# Side-chain changes in a nanobody against a Nonomuraea PH domain-containing protein

The target was a PH domain-containing protein from Nonomuraea, possibly represented by just one domain: MSLVLNPVWWDQGRPGPVAMGALIATDRLLSYVTNEETVFTLARADIRASWRPLRVDLTGAGRRFRLRFLPPGALMRPTGVLQARRKSRALRSWLAATGERPAA

The starting binder was a nanobody (VHH): QLQLVESGGGLVQAGGSLRLSCTASGSTNLMGWFRQGPGKEREFVASIFTKNGNTYYADSVKGRFTISRDNAKNTLYLQMNSLKSEDTAVYYCAAIPSGSNDYGELHWGKGTRVTVSS

This is the structural model for those sequences.
Amino acid sequence: MSLVLNPVWWDQGRPGPVAMGALIATDRLLSYVTNEETVFTLARADIRASWRPLRVDLTGAGRRFRLRFLPPGALMRPTGVLQARRKSRALRSWLAATGERPAA
Amino acid sequence: QLQLVESGGGLVQAGGSLRLSCTASGSTNLMGWFRQGPGKEREFVASIFTKNGNTYYADSVKGRFTISRDNAKNTLYLQMNSLKSEDTAVYYCAAIPSGSNDYGELHWGKGTRVTVSS
């Protein structure tokens, strides 16, 4: 199963800027890319996720990435919240598919 | 059913160039290139979003590869310059059909093989 989530915001910490980019999930890898760089590429098996409403903290390769499915400071419009929930659910489903796919 | 057909793969010497093409049978919200090298996982190469034209590149290809799209032809391109042996892979076109969000499950082409010899 492969999917793309766009946009997804990366909270680099307070008071640091919030980057915008795309999560790209393939067979066994998750990447987050911005206009400037590939921020991470992590094997699905190495990722731990801590879920919050419309947000997720991903831990892998000794780093933690705080990702948001709504833009920072955005109005909580119903259509935006629904889209953010769908993005969160899709990533959660992809992460839960560990162990079912053969090695590439 | 969105159909994606890649072309342009082949054998090229290191330092050389190739241009890959992918024609989609319908409108897309996102198109991109992925690759799978021998014994490796399929990895992201580049993408372009239809709505705003924003492009994203894997760090390993940034500055060497250029993604572009001809909207009139529903055709995605990948210009690959300064090719290295580690660029050897099957290159896949991928897309998200229009009428959905800018996110979702990717539809895949069958791939086109690129071999870079030293």

Residues are numbered sequentially along each chain, without an antibody numbering scheme. Every structure and every judgement about binding came from computation, and nothing was measured.

The site lay largely on the target's strands and adjoining loops. At the target's N terminus, binder G104 and L106 made backbone-to-backbone hydrogen bonds with V4 and S2, respectively, while binder Y103 rested against target L5 and the helix residues R86 and K87. Binder F34, F44 and Y56 covered a patch that included target I24, T26 and V33. Further contacts joined binder E41 and R42 to the target's T26–L29 stretch, and binder D59 and K62 to its E36–T38 stretch.

Each round altered the current lead, meaning the best design so far, and was judged against it.

## Round 1: D102S and Y103R

Two neighbouring binder residues were changed together. D102 had only grazed target V4 and N6, whereas Y103 had lain against target L5, R86 and K87. The pair was predicted to be severely damaging, and the starting design remained the current lead.

The variant could not be placed reliably on the target. Arginine would have replaced an aromatic ring with a positive charge beside two basic target residues, a plausible source of repulsion, but its effect could not be separated from that of D102S.

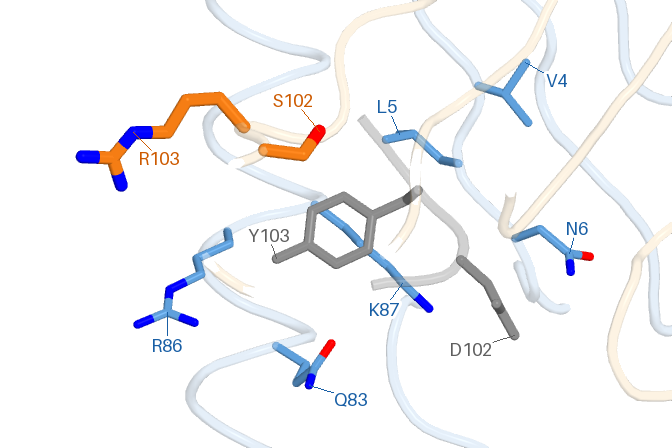
Y103R and D102S overlaid on the earlier design's pose near target V4, L5, N6, R86 and K87, with old side chains gray, new ones orange and target residues blue. Here and below, any dashes link polar atoms that lie close in one sampled model; only those that persist from model to model count as bonds in the text.

## Round 2: L106S

Binder L106, here replaced by serine, had touched target S2 and V4 in addition to its backbone bond with S2. This change was predicted to be highly damaging and was dropped.

No dependable model of the complex emerged. Serine has the same backbone groups as leucine, so the likelier loss was the nonpolar side chain that had covered target V4.

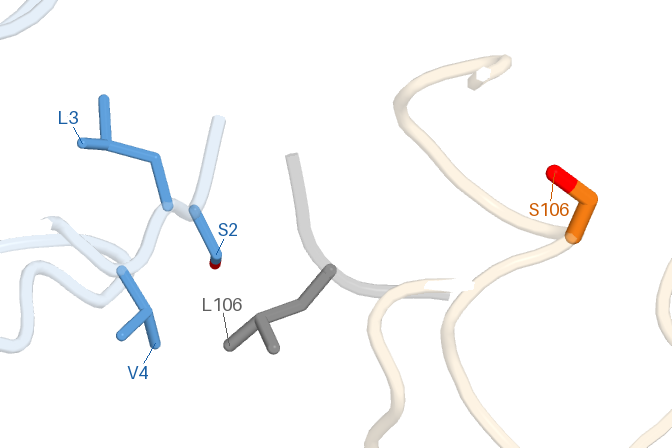
L106S superimposed on the earlier design's pose, beside target S2, L3 and V4.

## Round 3: L106F

Phenylalanine took the place of the same leucine, which had sat against target S2 and V4. The prediction was that this was damaging, so L106 stayed.

The binding arrangement was again uncertain. Taken with serine, the result suggested that hydrophobicity alone was insufficient, and that a flexible, branched side chain fitted here better than a flat ring.

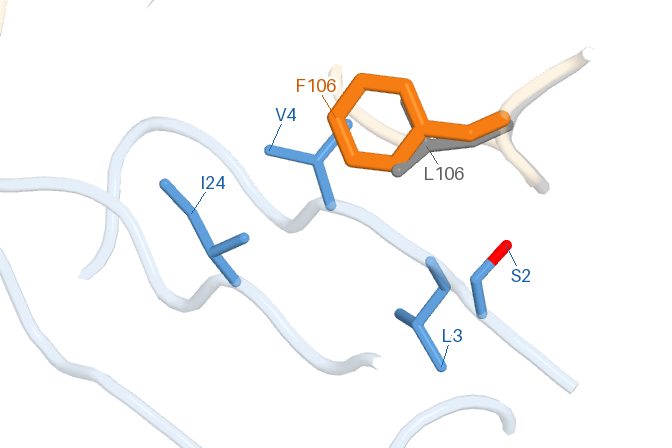
L106F with target S2, L3, V4 and I24.

## Round 4: G99P and Y103W

Binder G99, which had no persistent contact with the target, became proline, and Y103, lying against target L5, R86 and K87, became tryptophan. Together the changes were predicted to be advantageous, and both passed into the current lead.

W103 kept the tyrosine's packing partners and added a hydrogen bond to target Q83. An indole offers a broad face to leucine and to the aliphatic stems of arginine and lysine, along with an NH donor. P99 made no lasting contact, although it may have stiffened the binder's loop. Neither change was tested alone, so the gain belonged to the pair.

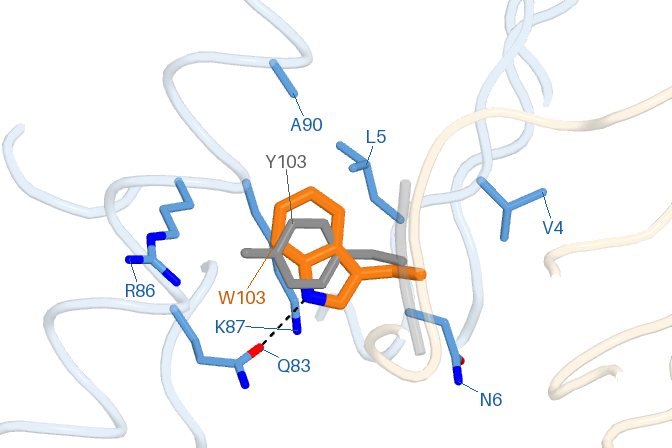
Y103W among target L5, Q83, R86 and K87.

## Round 5: W103N

Asparagine replaced binder W103, whose ring had spanned target L5, R86 and K87 and which had bonded to Q83. Predicted to be strongly damaging, the change was not kept.

There was no trustworthy placement from which to read new contacts. Asparagine can donate a hydrogen bond, but it probably lacked the reach and surface to bridge the target's strand and helix.

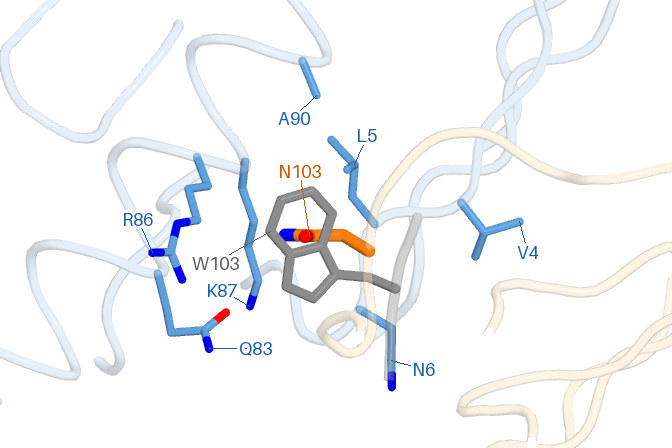
W103N beside target L5, Q83, R86 and K87.

## Round 6: W103D

The same tryptophan, with its packing against target L5, R86 and K87 and its bond to Q83, was changed to aspartate. This too was predicted to be severely damaging, leaving the current lead in place.

D103 still touched target L5 and K87 but lost R86 and Q83. Elsewhere, binder K62 lost its hydrogen bond to the backbone of target E36, and binder E105 parted from target M1. A negative charge might seem suited to this basic helix, yet no salt bridge appeared. The position seemed to depend more on packing than on complementary charge.

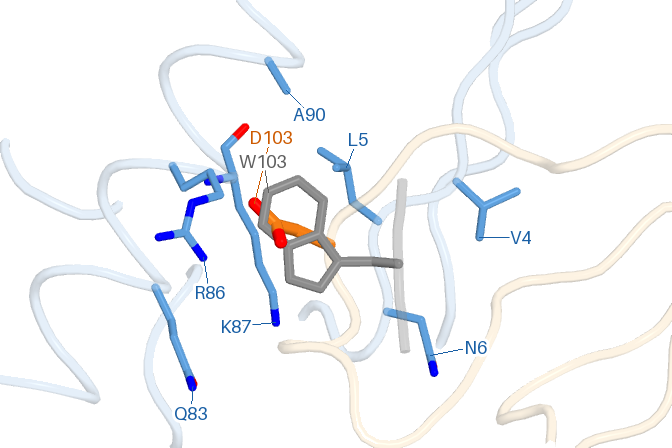
W103D near target L5, Q83, R86 and K87.

## Round 7: N101P

Binder N101, which had hydrogen-bonded to target Q83, was changed to proline. The substitution was predicted to be tolerated, with essentially no effect, and the current lead kept asparagine.

P101 only brushed Q83. The lost hydrogen bond apparently mattered little, as is common for polar contacts that water can replace.

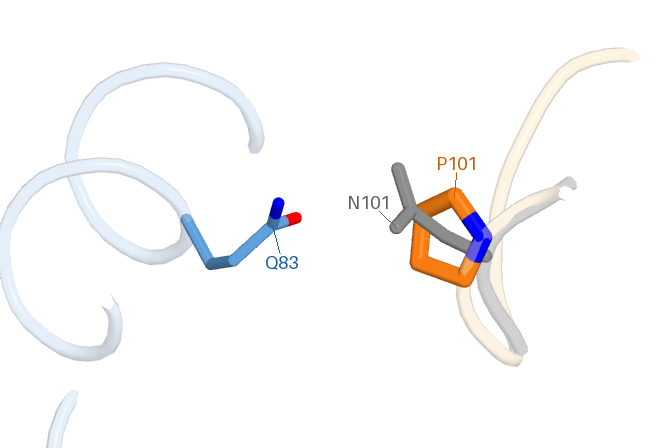
N101P next to target Q83.

## Round 8: W103T

Threonine was placed at binder position 103, where tryptophan had engaged target L5, Q83, R86 and K87. It was predicted to be damaging and was set aside.

T103 retained L5 and K87 and formed a hydrogen bond to the backbone of target N6, but no longer reached Q83 or R86. Packing was also lost between binder E105 and target M1, and between binder L106 and target S2. The new bond and threonine's methyl group may explain why the penalty was milder than with asparagine or aspartate, although none of these small residues matched the ring.

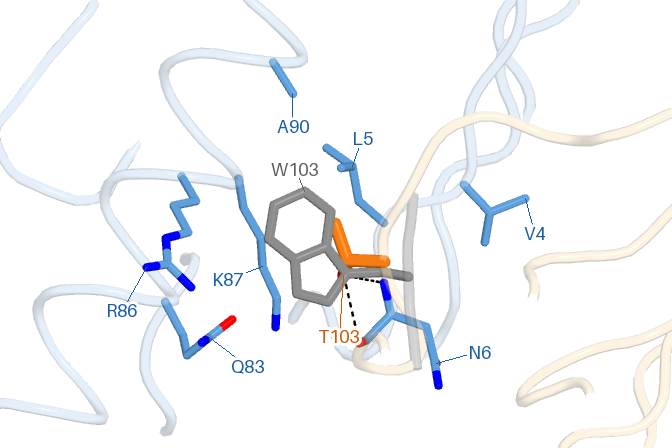
W103T with target L5, N6, Q83, R86 and K87.

## Round 9: N101H

Histidine replaced binder N101, a hydrogen-bond partner of target Q83. The variant came out about level with the current lead, so the change was predicted to be tolerated but was not adopted.

H101 preserved the bond and also leaned against Q83. Since neither reducing this contact with proline nor enlarging it with histidine made much difference, position 101 appeared peripheral.

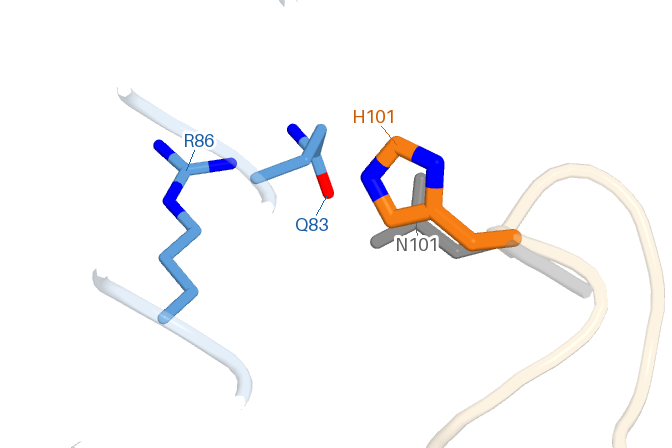
N101H beside target Q83 and R86.

## Round 10: F49W

Binder F49 had rested on target N6 and was enlarged to tryptophan. The larger ring was predicted to be tolerated, with no clear gain, and the current lead was unchanged.

W49 reached target V4 as well as N6, while binder D59 came close to the like charge of target E37. Added packing and repulsion may have offset each other, or both may have been unimportant.

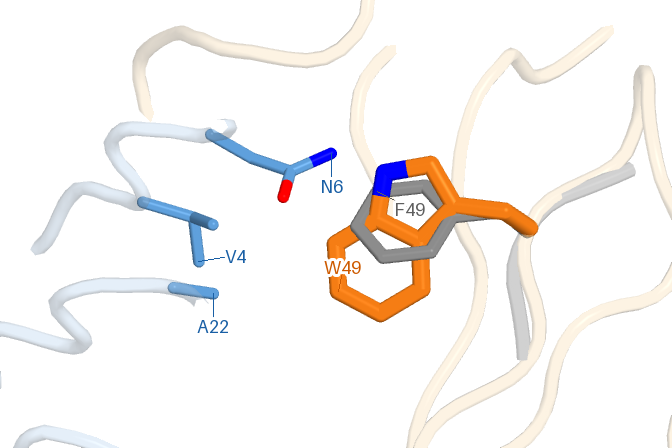
F49W with target V4, N6 and A22.

## Round 11: G104I

Isoleucine was substituted for binder G104, whose backbone had hydrogen-bonded to that of target V4. The effect was predicted to be very damaging, and glycine was retained.

Modelling gave no convincing complex. Glycine permits close backbone approach and unusual torsion angles, and a bulky, β-branched side chain could have prevented either.

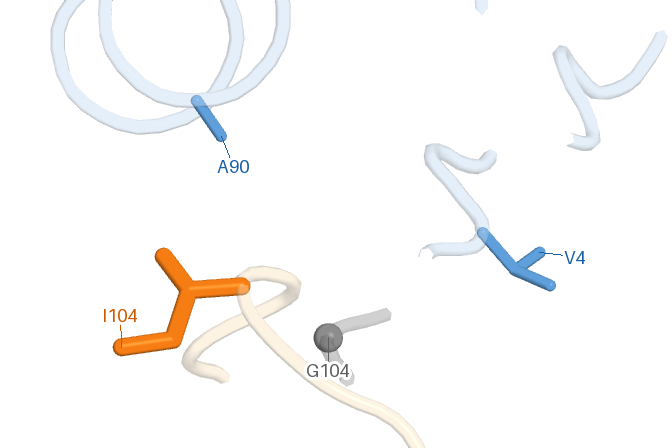
G104I near target V4 and A90.

## Round 12: F49M and G104D

Methionine replaced binder F49, which had contacted target N6, and aspartate replaced G104, the backbone partner of target V4. This combination was predicted to be severely damaging, and neither change was carried forward.

The variant's position on the target was unresolved. The previous round made the loss of glycine the likelier cause, although a contribution from F49M could not be excluded.

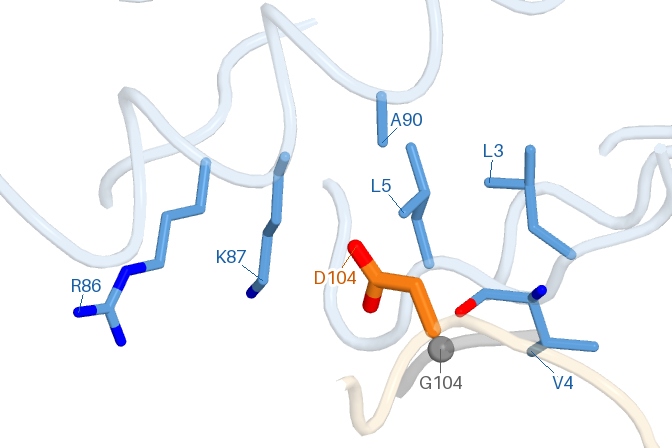
G104D among target L3, V4, L5, R86, K87 and A90.

## Round 13: F49S

Binder F49, with its ring against target N6, was shortened to serine. This change was predicted to be advantageous, and it joined G99P and Y103W in the current lead.

S49 had no sustained contact with the target, but binder Y56 gained packing against target G21 and A22. Removing the ring may have let the neighbouring surfaces settle together. That reading also fitted tryptophan, which had kept bulk at this position and brought no benefit despite touching more of the target.

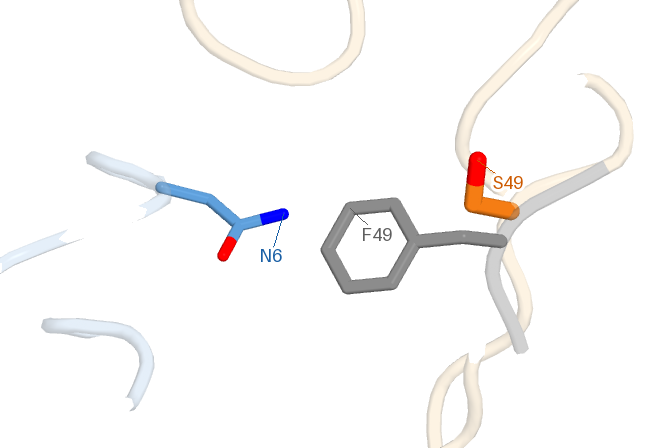
F49S beside target N6.

## Round 14: W103S and G104P

Binder W103 became serine and G104 became proline. The former had engaged target L5, Q83, R86 and K87, and the latter the backbone of target V4. The double change was predicted to be highly damaging and was discarded.

No reliable binding geometry was obtained. Serine removed the aromatic surface, while proline restricted the backbone and eliminated its NH donor. Either might have sufficed, given the earlier single changes at these positions.

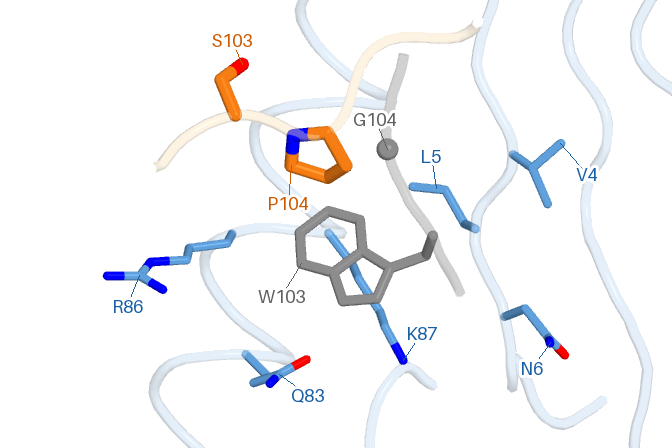
W103S and G104P overlaid on the earlier design's pose, with target V4, L5, Q83, R86 and K87.

## Round 15: L30V and Y56S

Valine replaced binder L30, which had touched target V4, and serine replaced Y56. In the current lead, that tyrosine had hydrogen-bonded to target N6 and covered G21, A22, V33, T34 and N35. The two changes were predicted to be strongly damaging, so both original residues stayed.

V30 no longer held a contact, and S56 made only a hydrogen bond to the backbone of target T34. Binder D59 also lost its packing against target E37 and T38, along with a backbone hydrogen bond to T38. Loss of the tyrosine's broad footprint was a plausible explanation, but the shortening at position 30 may have shared responsibility.

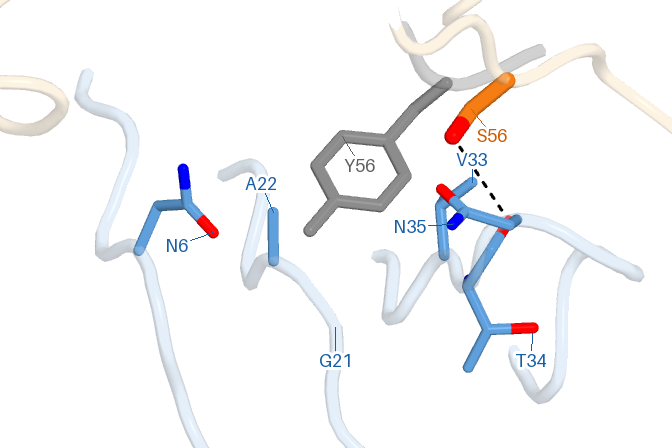
Y56S with target N6, G21, A22, V33, T34 and N35.

## Round 16: L106F

Phenylalanine was tried again at binder position 106, now alongside S49, P99 and W103. Leucine had still been in contact with target S2 and V4, with its backbone bonded to S2. In this setting the change was predicted to be severely damaging, and it was not kept.

F106 maintained the backbone bond and the V4 contact, but its packing shifted from target S2 to L3. Binder I96 also came against target V4. These contacts did not readily explain so large a penalty, although the ring may have strained the local fit.

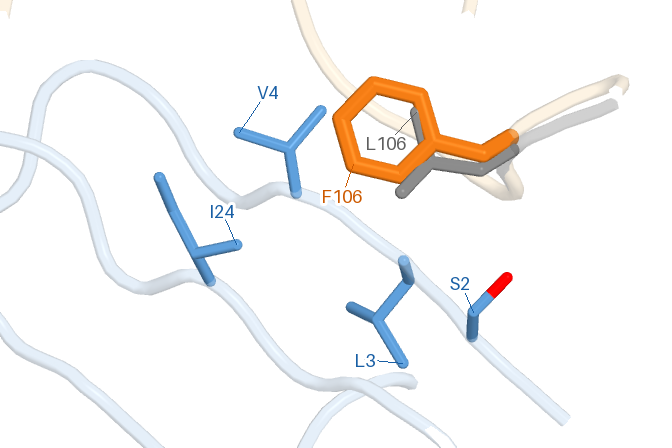
L106F alongside target S2, L3, V4 and I24.

## The design with F49S, G99P and Y103W

The best design overall came from round 13, and its changes together were predicted to be highly advantageous relative to the start.

Its sequence was: QLQLVESGGGLVQAGGSLRLSCTASGSTNLMGWFRQGPGKEREFVASISTKNGNTYYADSVKGRFTISRDNAKNTLYLQMNSLKSEDTAVYYCAAIPSPSNDWGELHWGKGTRVTVSS

Its interface was modelled with confidence and preserved the backbone pairing with target S2 and V4. Binder W103 hydrogen-bonded to target Q83, while binder Y56 and D102 both bonded to target N6.

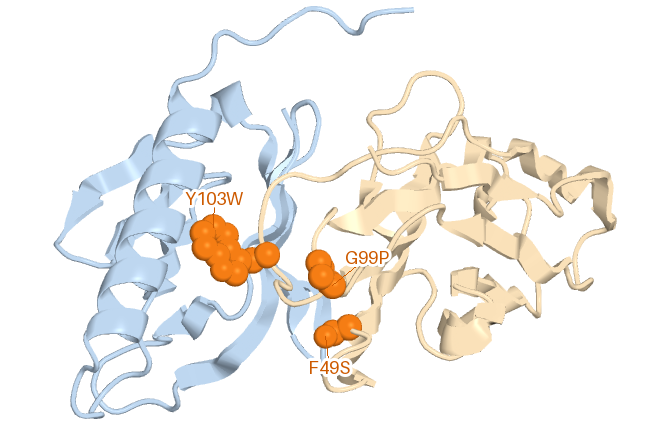
The whole final complex, with the target pale blue, the binder pale orange and the side chains that differ from the start shown as orange spheres.

## What this target wants from a binder

The predictions favored a binder that paired closely with the target's N-terminal residues and bridged them to the helix. That meant a large aromatic residue at binder position 103, tryptophan in the best design, against target L5, R86 and K87. It also meant glycine at 104 for the approach to target V4, and leucine at 106 against target S2 and V4.

Elsewhere, the predictions favored a small serine at binder position 49 and retention of Y56 and L30, although these last two were tested only together. Position 101 accepted varied side chains, and the separate value of P99 was unknown. Binder F34, F44 and D59 remained in the interface but were never varied.

The changes to avoid, by these predictions, were small polar or acidic residues at 103, replacement of glycine at 104, serine or phenylalanine at 106, and shortening positions 30 and 56 together.